# A minibinder against a Bdellovibrionota FAD-binding oxidoreductase

The target was an FAD-binding oxidoreductase from Bdellovibrionota, or possibly one domain of it, and the binder was an 87-residue miniprotein.

Target sequence: MRVKIKKLWPVIAGLFLFFAIQPAKASDTSLKNFESDYCTYFPEGTLEKPDLWKSCCFDHDLRYWFGGSSADMLMADNKLRNCVTQKAGSFYGNLMYYGVRAGHFSPVKNERKWSWGWNFERAFKPLDPQEKKIINHALNELNLDREYLKAFKKFYSL

Starting binder sequence: MKEKIKEELEKTLKALEEAAKEGEETGEYNFYFLKVKRENGKLIVNFFGNEWEVKPEHEEDVLMAAKLLINFLRPYVKTLLKRLEKQ

Predicted structure:
């Protein structure tokens, strides 16, 4: 337990939290900057090819960033499985798929949970046209491979 | 330094082999960061120190995830150990 200095911290933190609790306006929907930790808690490849399916996890992270409906989440998880299966076979594809599905049932807090990029707690629901405009703009800022981005946007009707 | 790394890999591999055998025989897993056990008909998971009860409709997915992770790590650690021994 920290002694005398820590007794001032609750007061300072309280003042900081008071100023920090001002919410963004409901009409000011925004998407946080994208960040990827690739395959969280799971391997990104084999010992011989340690990055073999790292790109599959990157694609999955992009979809989790802006989220969507629960059907969209299942689709993203299946795309992860198919991507890893194509690169490394069905054993590894299933490893990654069941890992992320099991993770949805864990009480462990995850800063990269489905729809984590929005500045509000987003429910499972289809992406609306305003959100799609925000996502489309944000994707352009990521300097992604042109052919990859084109296919990605086509999938989401962006 | 090499000898200590080798000892830790050997202990890890033994633990993985024991976890895989237990999983095949009982459907339960006991490994450092992953424990899966059934108590009073309920599936309990401990993952990196976080423990929770798995809902019945999710049990198949959780058990498959545990099985696949353990069986991924076994050959991975075996290969690391073999590479270390050749040096």
């Amino acid at each position: 337990m920290r002694v005398k200095i820590k007794k001032l911290w609750p007061v300072i933190a309280g003042l900081f939290l008071f100023f920090a609790i001002q919410p963004a306006k409901a009409s000011d929907t925004s998407l946080k900057n994208f960040e990827s930790d690739y395959c969280t808690y799971f391997p990104e490849g084999t010992l011989e090819k340690p990055d073999l399916w790292k790109s599959c996890c990157f694609d999955h992270d992009l979809r989790y960033w802006f989220g969507g409906s629960s059907a969209d989440m299942l689709m993203a998880d299946n795309k992860l499985r198919n991507c890893v299966t194509q690169k490394a076979g069905s054993f590894y594809g299933n490893l990654m798929y069941y890992g992320v599905r099991a993770g949805h049932f864990s009480p462990v807090k995850n800063e990269r949970k489905w729809s984590w990029g929005w500045n509000f707690e987003r429910a499972f629901k289809p992406l609306d046209p305003q959100e799609k405009k925000i996502i489309n703009h944000a994707l352009n800022e990521l300097n992604l491979d042109r052919e990859y981005l084109k296919a990605f946007k086509k999938f989401y009707s962006l | 330094m090499k000898e200590k790394i080798k000892e830790e890999l050997e202990k890890t591999l033994k633990a993985l082999e024991e976890a895989a055998k237990e999983g095949e025989e009982t459907g339960e897993y006991n490994f450092y960061f992953l424990k899966v056990k059934r108590e009073n008909g309920k599936l309990i998971v401990n993952f990196f120190g976080n423990e929770w009860e798995v809902k019945p409709e999710h049990e198949e997915d959780v058990l498959m995830a545990a099985k696949l992770l353990i069986n991924f790590l076994r050959p991975y650690v075996k290969t690391l150990l073999k590479r270390l021994e050749k040096q």

The site was a largely hydrophobic helical surface running from target Phe91 to Phe105, flanked by loops bearing Pro43 and Leu47 on one side and Ser106 to Val108 on the other. The binder's second helix lay along this surface as far as Leu47, while its fourth strand met the opposite loop. All structures and binding effects described here were computed rather than measured. Each design was made from the running best, initially the starting binder, and compared with it.

## The central helix and the scaffold

For predicted binding, V62S+L68E was very harmful. Binder Leu68 had rested against target Phe91, Asn94 and Leu95, and Val62 had grazed Ala102 and Phe105; the mutant could not be placed reliably. Burying a carboxylate at position 68 was a plausible cause, although the mutations were not separated.

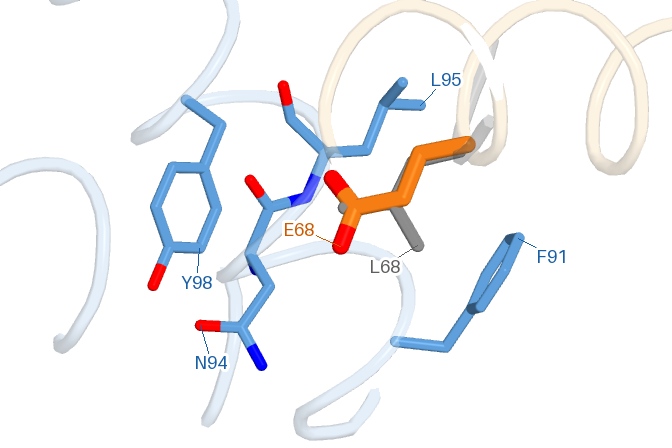
L68E laid onto the earlier pose beside target Phe91, Asn94, Leu95 and Tyr98, with the old side chain gray, the new one orange and target residues blue. Dashes in these pictures mark polar contacts in a single prediction; the discussion ignores those that don't recur across predictions.

The binder bearing L69I was predicted to engage the target less tightly than the running best. Binder Leu69 had only brushed target Phe42 and Leu95, yet with isoleucine the binding geometry became uncertain. Such light contacts did not explain the loss.

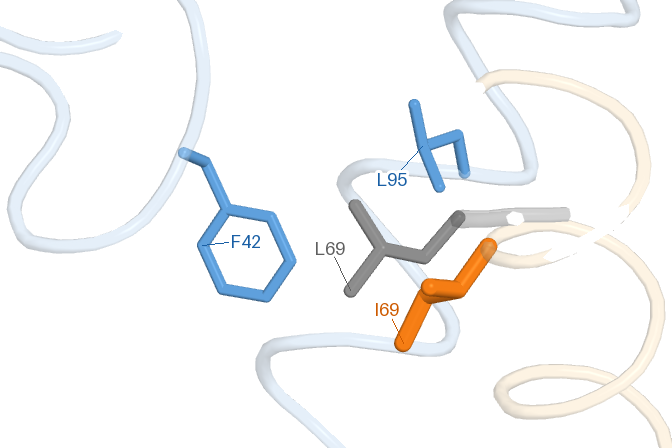
L69I beside target Phe42 and Leu95.

Introducing E22T left the binder's computed affinity about the same. Neither glutamate nor threonine at this first-helix position made lasting contact with the target, consistent with the neutral result. The mutation was not retained.

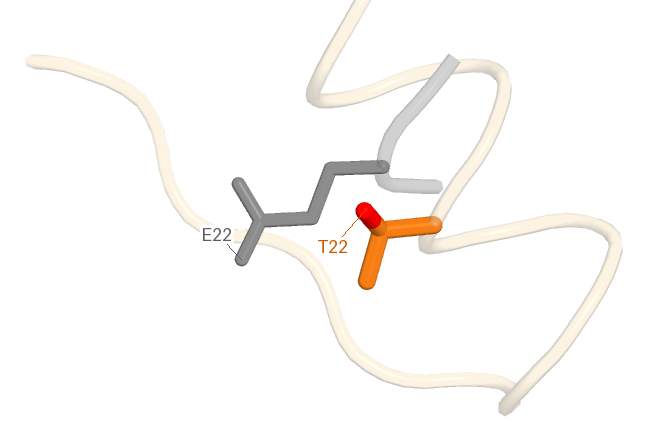
E22T, with no target residue close enough to be drawn.

## From the target helix to its flanking loops

F48T+Y76F+T79Y was strongly detrimental to modelled binding. Binder Tyr76 and Thr79 had both leaned on target Leu47, whereas Phe48, in a binder loop, had no persistent partner on the target. No dependable complex emerged. Crowding near Leu47 or a loss of internal support from Phe48 could have contributed.

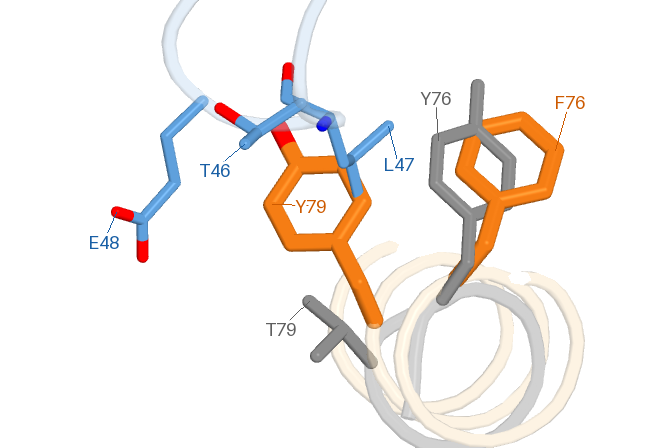
Y76F+T79Y overlaid on the earlier pose, near target Thr46, Leu47 and Glu48.

With L68F+T79W, the binder was expected to hold the target less tightly than the running best. Both mutations enlarged side chains already in contact, Leu68 with the target helix around Phe91 and Thr79 with target Leu47. The mutant's placement was uncertain, perhaps because at least one site lacked room for an aromatic ring.

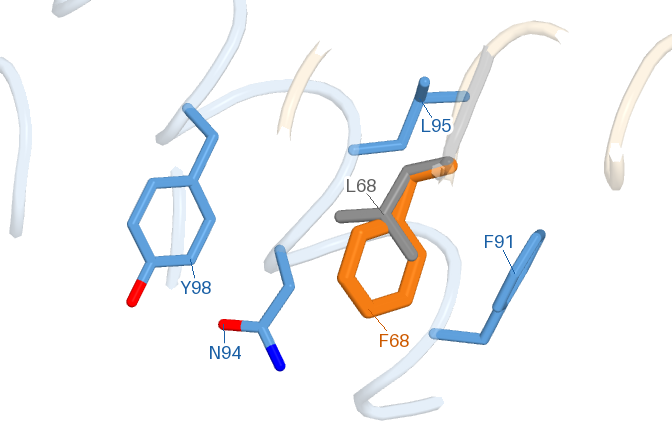
L68F superposed on the earlier pose, with target Phe91, Asn94, Leu95 and Tyr98.

Introducing A65K+L69I+R83E greatly decreased predicted affinity. Binder Ala65 had sat against target Tyr98 and Arg83 against Leu47, and the new contacts could not be assigned. The loss exceeded that from L69I alone, suggesting an added cost from the long, charged lysine, the charge reversal at position 83, or both.

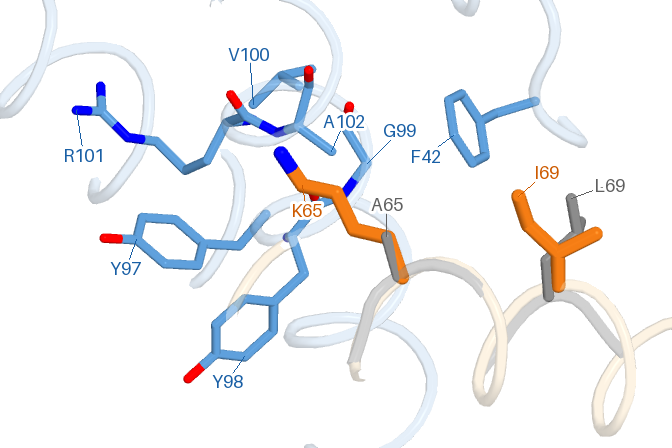
A65K+L69I laid onto the earlier pose, with target Phe42 and Tyr97 to Ala102.

For computed binding, W52I+A65L+Y76M was severely harmful. Binder Trp52 had formed a hydrogen bond to the backbone of target Phe105 and covered Ser106 and Pro107, while Ala65 and Tyr76 met target Tyr98 and Leu47, respectively. The mutant had no well-defined position. Isoleucine lacks the indole's broad face and hydrogen-bond donor, but with changes spread across the interface, the cause remained open.

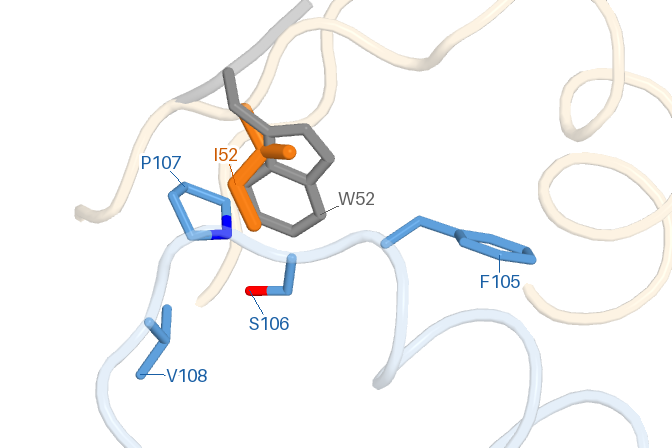
W52I overlaid on the earlier pose, beside target Phe105 to Val108.

The binder carrying H58I+N71L was modelled as binding less tightly than the running best. Its His58 had contacted target Phe105 and its Asn71 target Phe91; where the replacements lay was unclear. Greater hydrophobicity next to these aromatic rings was apparently insufficient in itself.

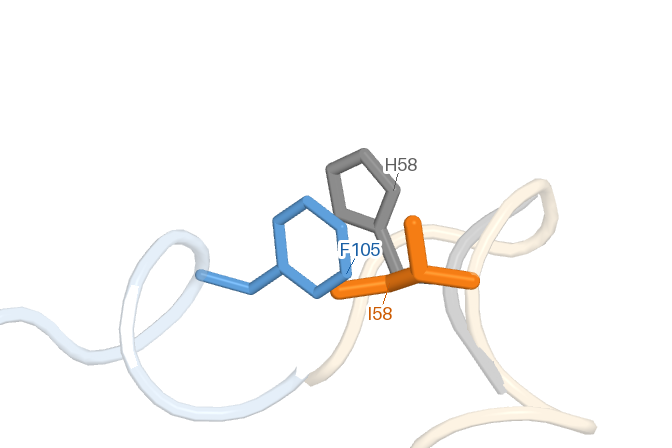
H58I superposed on the earlier pose, next to target Phe105.

Introducing N50Y+D61W+A65N sharply lowered the expected affinity. Binder Asn50 had touched target Val108, and Asp61 and Ala65 had both adjoined target Tyr98. Every replacement was larger, and no reliable arrangement was found. Crowding around Tyr98 was one interpretation, consistent with the earlier losses in designs with lysine or leucine at position 65.

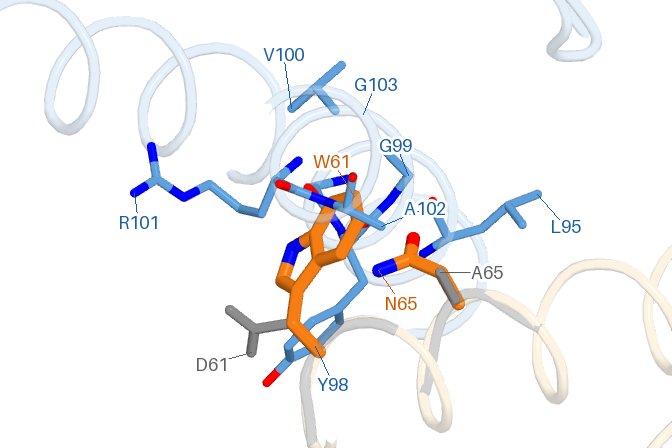
D61W+A65N laid onto the earlier pose, with target residues including Leu95, Tyr98, Arg101 and Ala102.

W52T was harmful to predicted binding. The mutant's orientation was uncertain, but threonine was probably too short to reproduce tryptophan's hydrogen bond to target Phe105 or its coverage of Ser106 and Pro107. This single mutation tied the loss directly to binder position 52.

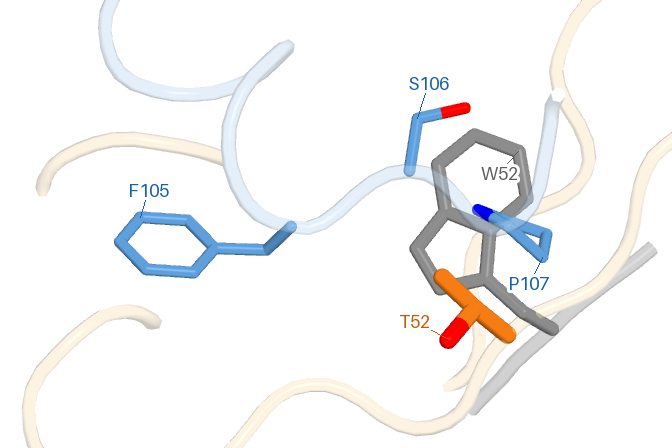
W52T beside target Phe105, Ser106 and Pro107.

The binder bearing L80V+R83V was computed to engage the target far less tightly than the running best. Both original side chains had reached target Leu47, and the mutant could not be positioned with confidence. Valine is shorter than either and less favorable in a helix, so lost reach and a less stable helix were both plausible.

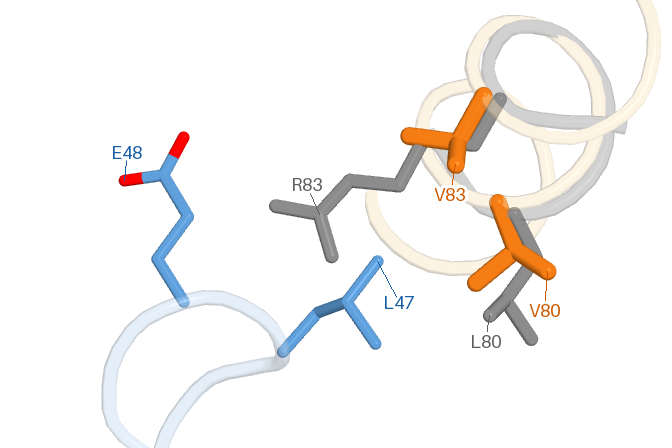
L80V+R83V overlaid on the earlier pose, near target Leu47 and Glu48.

Introducing D61L+R83F greatly reduced modelled affinity. Binder Asp61 had lain against target Tyr98 and Arg83 against Leu47; the new contacts were unresolved. Glutamate, valine and phenylalanine at position 83 had now all accompanied large losses, suggesting that the long, flexible arginine suited this loop, although it was never changed alone.

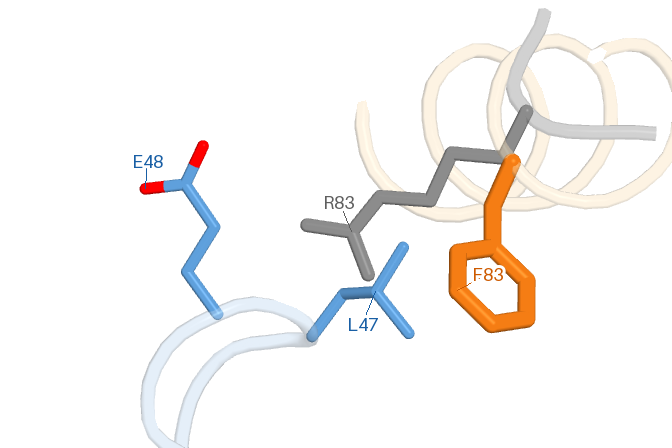
R83F superposed on the earlier pose, near target Leu47 and Glu48.

## Along the binder's second helix and behind it

For predicted binding, D61I+N71G was highly beneficial, and this design became the running best. Whereas binder Asp61 had met only target Tyr98, Ile61 also lay against Arg101, Ala102 and Phe105. Gly71 kept just a trace of asparagine's contact with target Phe91.

The broader nonpolar packing made Ile61 the likelier contributor, although no design isolated it. Leucine and tryptophan at position 61 had appeared in designs that fared poorly, so either side-chain shape mattered or their accompanying mutations masked a benefit.

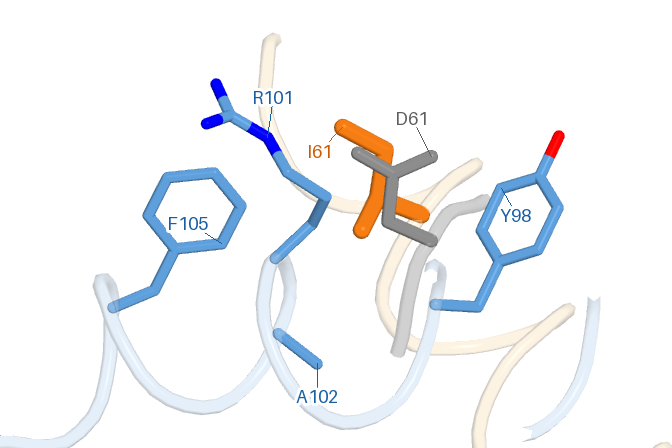
D61I among target Tyr98, Arg101, Ala102 and Phe105.

With V45A added, the binder was predicted to engage the target more tightly than the running best, which it replaced. Neither valine nor alanine at this third-strand position contacted the target steadily. Elsewhere, binder Trp52 gained packing against target Phe105, and Leu69 settled against target Leu95. The smaller side chain may have let the scaffold adjust, though the link was indirect.

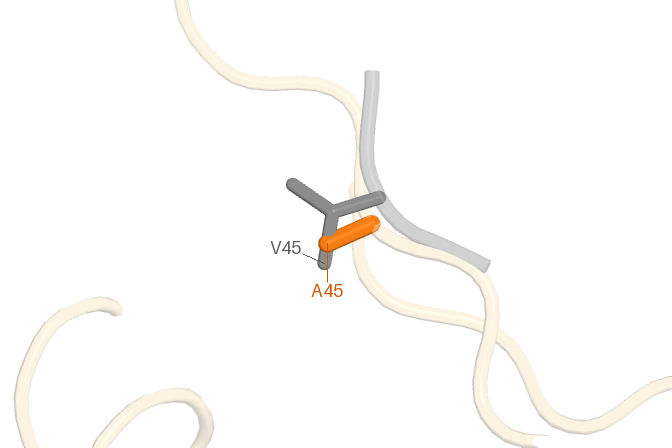
V45A, with no target residue near enough to be shown.

Introducing L80G decreased computed affinity, and the mutation was discarded. Glycine lost the contact that binder Leu80 had made with target Leu47, and closer contact between binder Leu69 and target Phe42 apparently did not compensate. Together with the earlier valine design, this suggested that position 80 needed enough length to reach the loop.

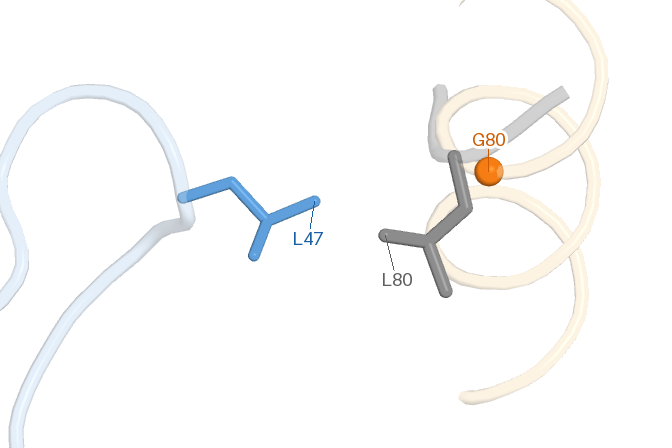
L80G beside target Leu47.

For modelled binding, Y32E+L69I+P75I was beneficial, and the mutations were carried forward together. Binder Ile75 packed against target Phe91, where proline had made no stable contact. Ile69 only skimmed target Leu95, against which leucine had rested, and binder loop position 32 had no steady target contact before or after.

Since L69I alone had been unfavorable in the starting binder, P75I was a plausible source of the gain, adding nonpolar contact and removing a proline from the helix. Its contribution was not tested separately.

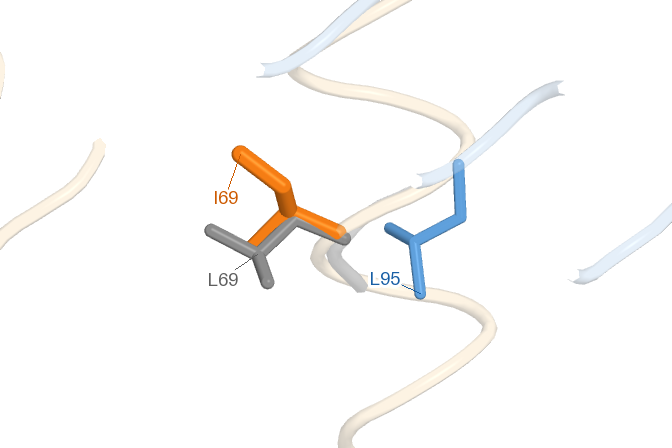
L69I beside target Leu95.

## The interface as a whole

The best design overall carried Y32E+V45A+D61I+L69I+N71G+P75I. It was predicted to bind far better than the starting binder, and its interface was modelled with confidence.

Final binder sequence: MKEKIKEELEKTLKALEEAAKEGEETGEYNFEFLKVKRENGKLIANFFGNEWEVKPEHEEIVLMAAKLIIGFLRIYVKTLLKRLEKQ

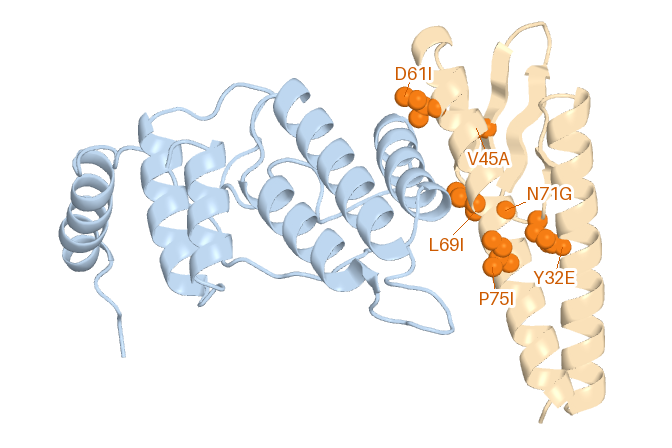
The final complex, with the target pale blue, the binder pale orange and side chains that differ from the start shown as orange spheres.

The predictions favored a mostly nonpolar helical face fitted closely to the target helix. Binder Ile61 lay among target Tyr98, Arg101, Ala102 and Phe105, with Met64 and a small Ala65 beside Tyr98 and His58 beside Phe105. Binder Leu68, Phe72 and Ile75 gathered around target Phe91, and Phe72 also reached Pro43, Tyr92 and Leu95. Met64 and Phe72 were never varied, so their roles rested on contacts alone.

At one flank, the predictions favored a large, hydrogen-bonding aromatic at binder position 52, where tryptophan covered target Phe105 to Pro107 alongside binder Asn50. At the other, they favored keeping binder Tyr76, Thr79, Leu80 and Arg83 around target Leu47, whose backbone accepted a hydrogen bond from Arg83 in the final model. Away from the interface, alanine was preferred to valine at binder position 45.

The clearest changes to avoid were shortening Trp52 or Leu80 and, in the starting binder, making L69I alone. Combined mutations argued more tentatively against charge or aromatic bulk at position 68, larger residues at 65 or 79, and replacing Arg83. Added hydrophobicity appeared to help predicted binding only where the side chain's shape suited the available surface.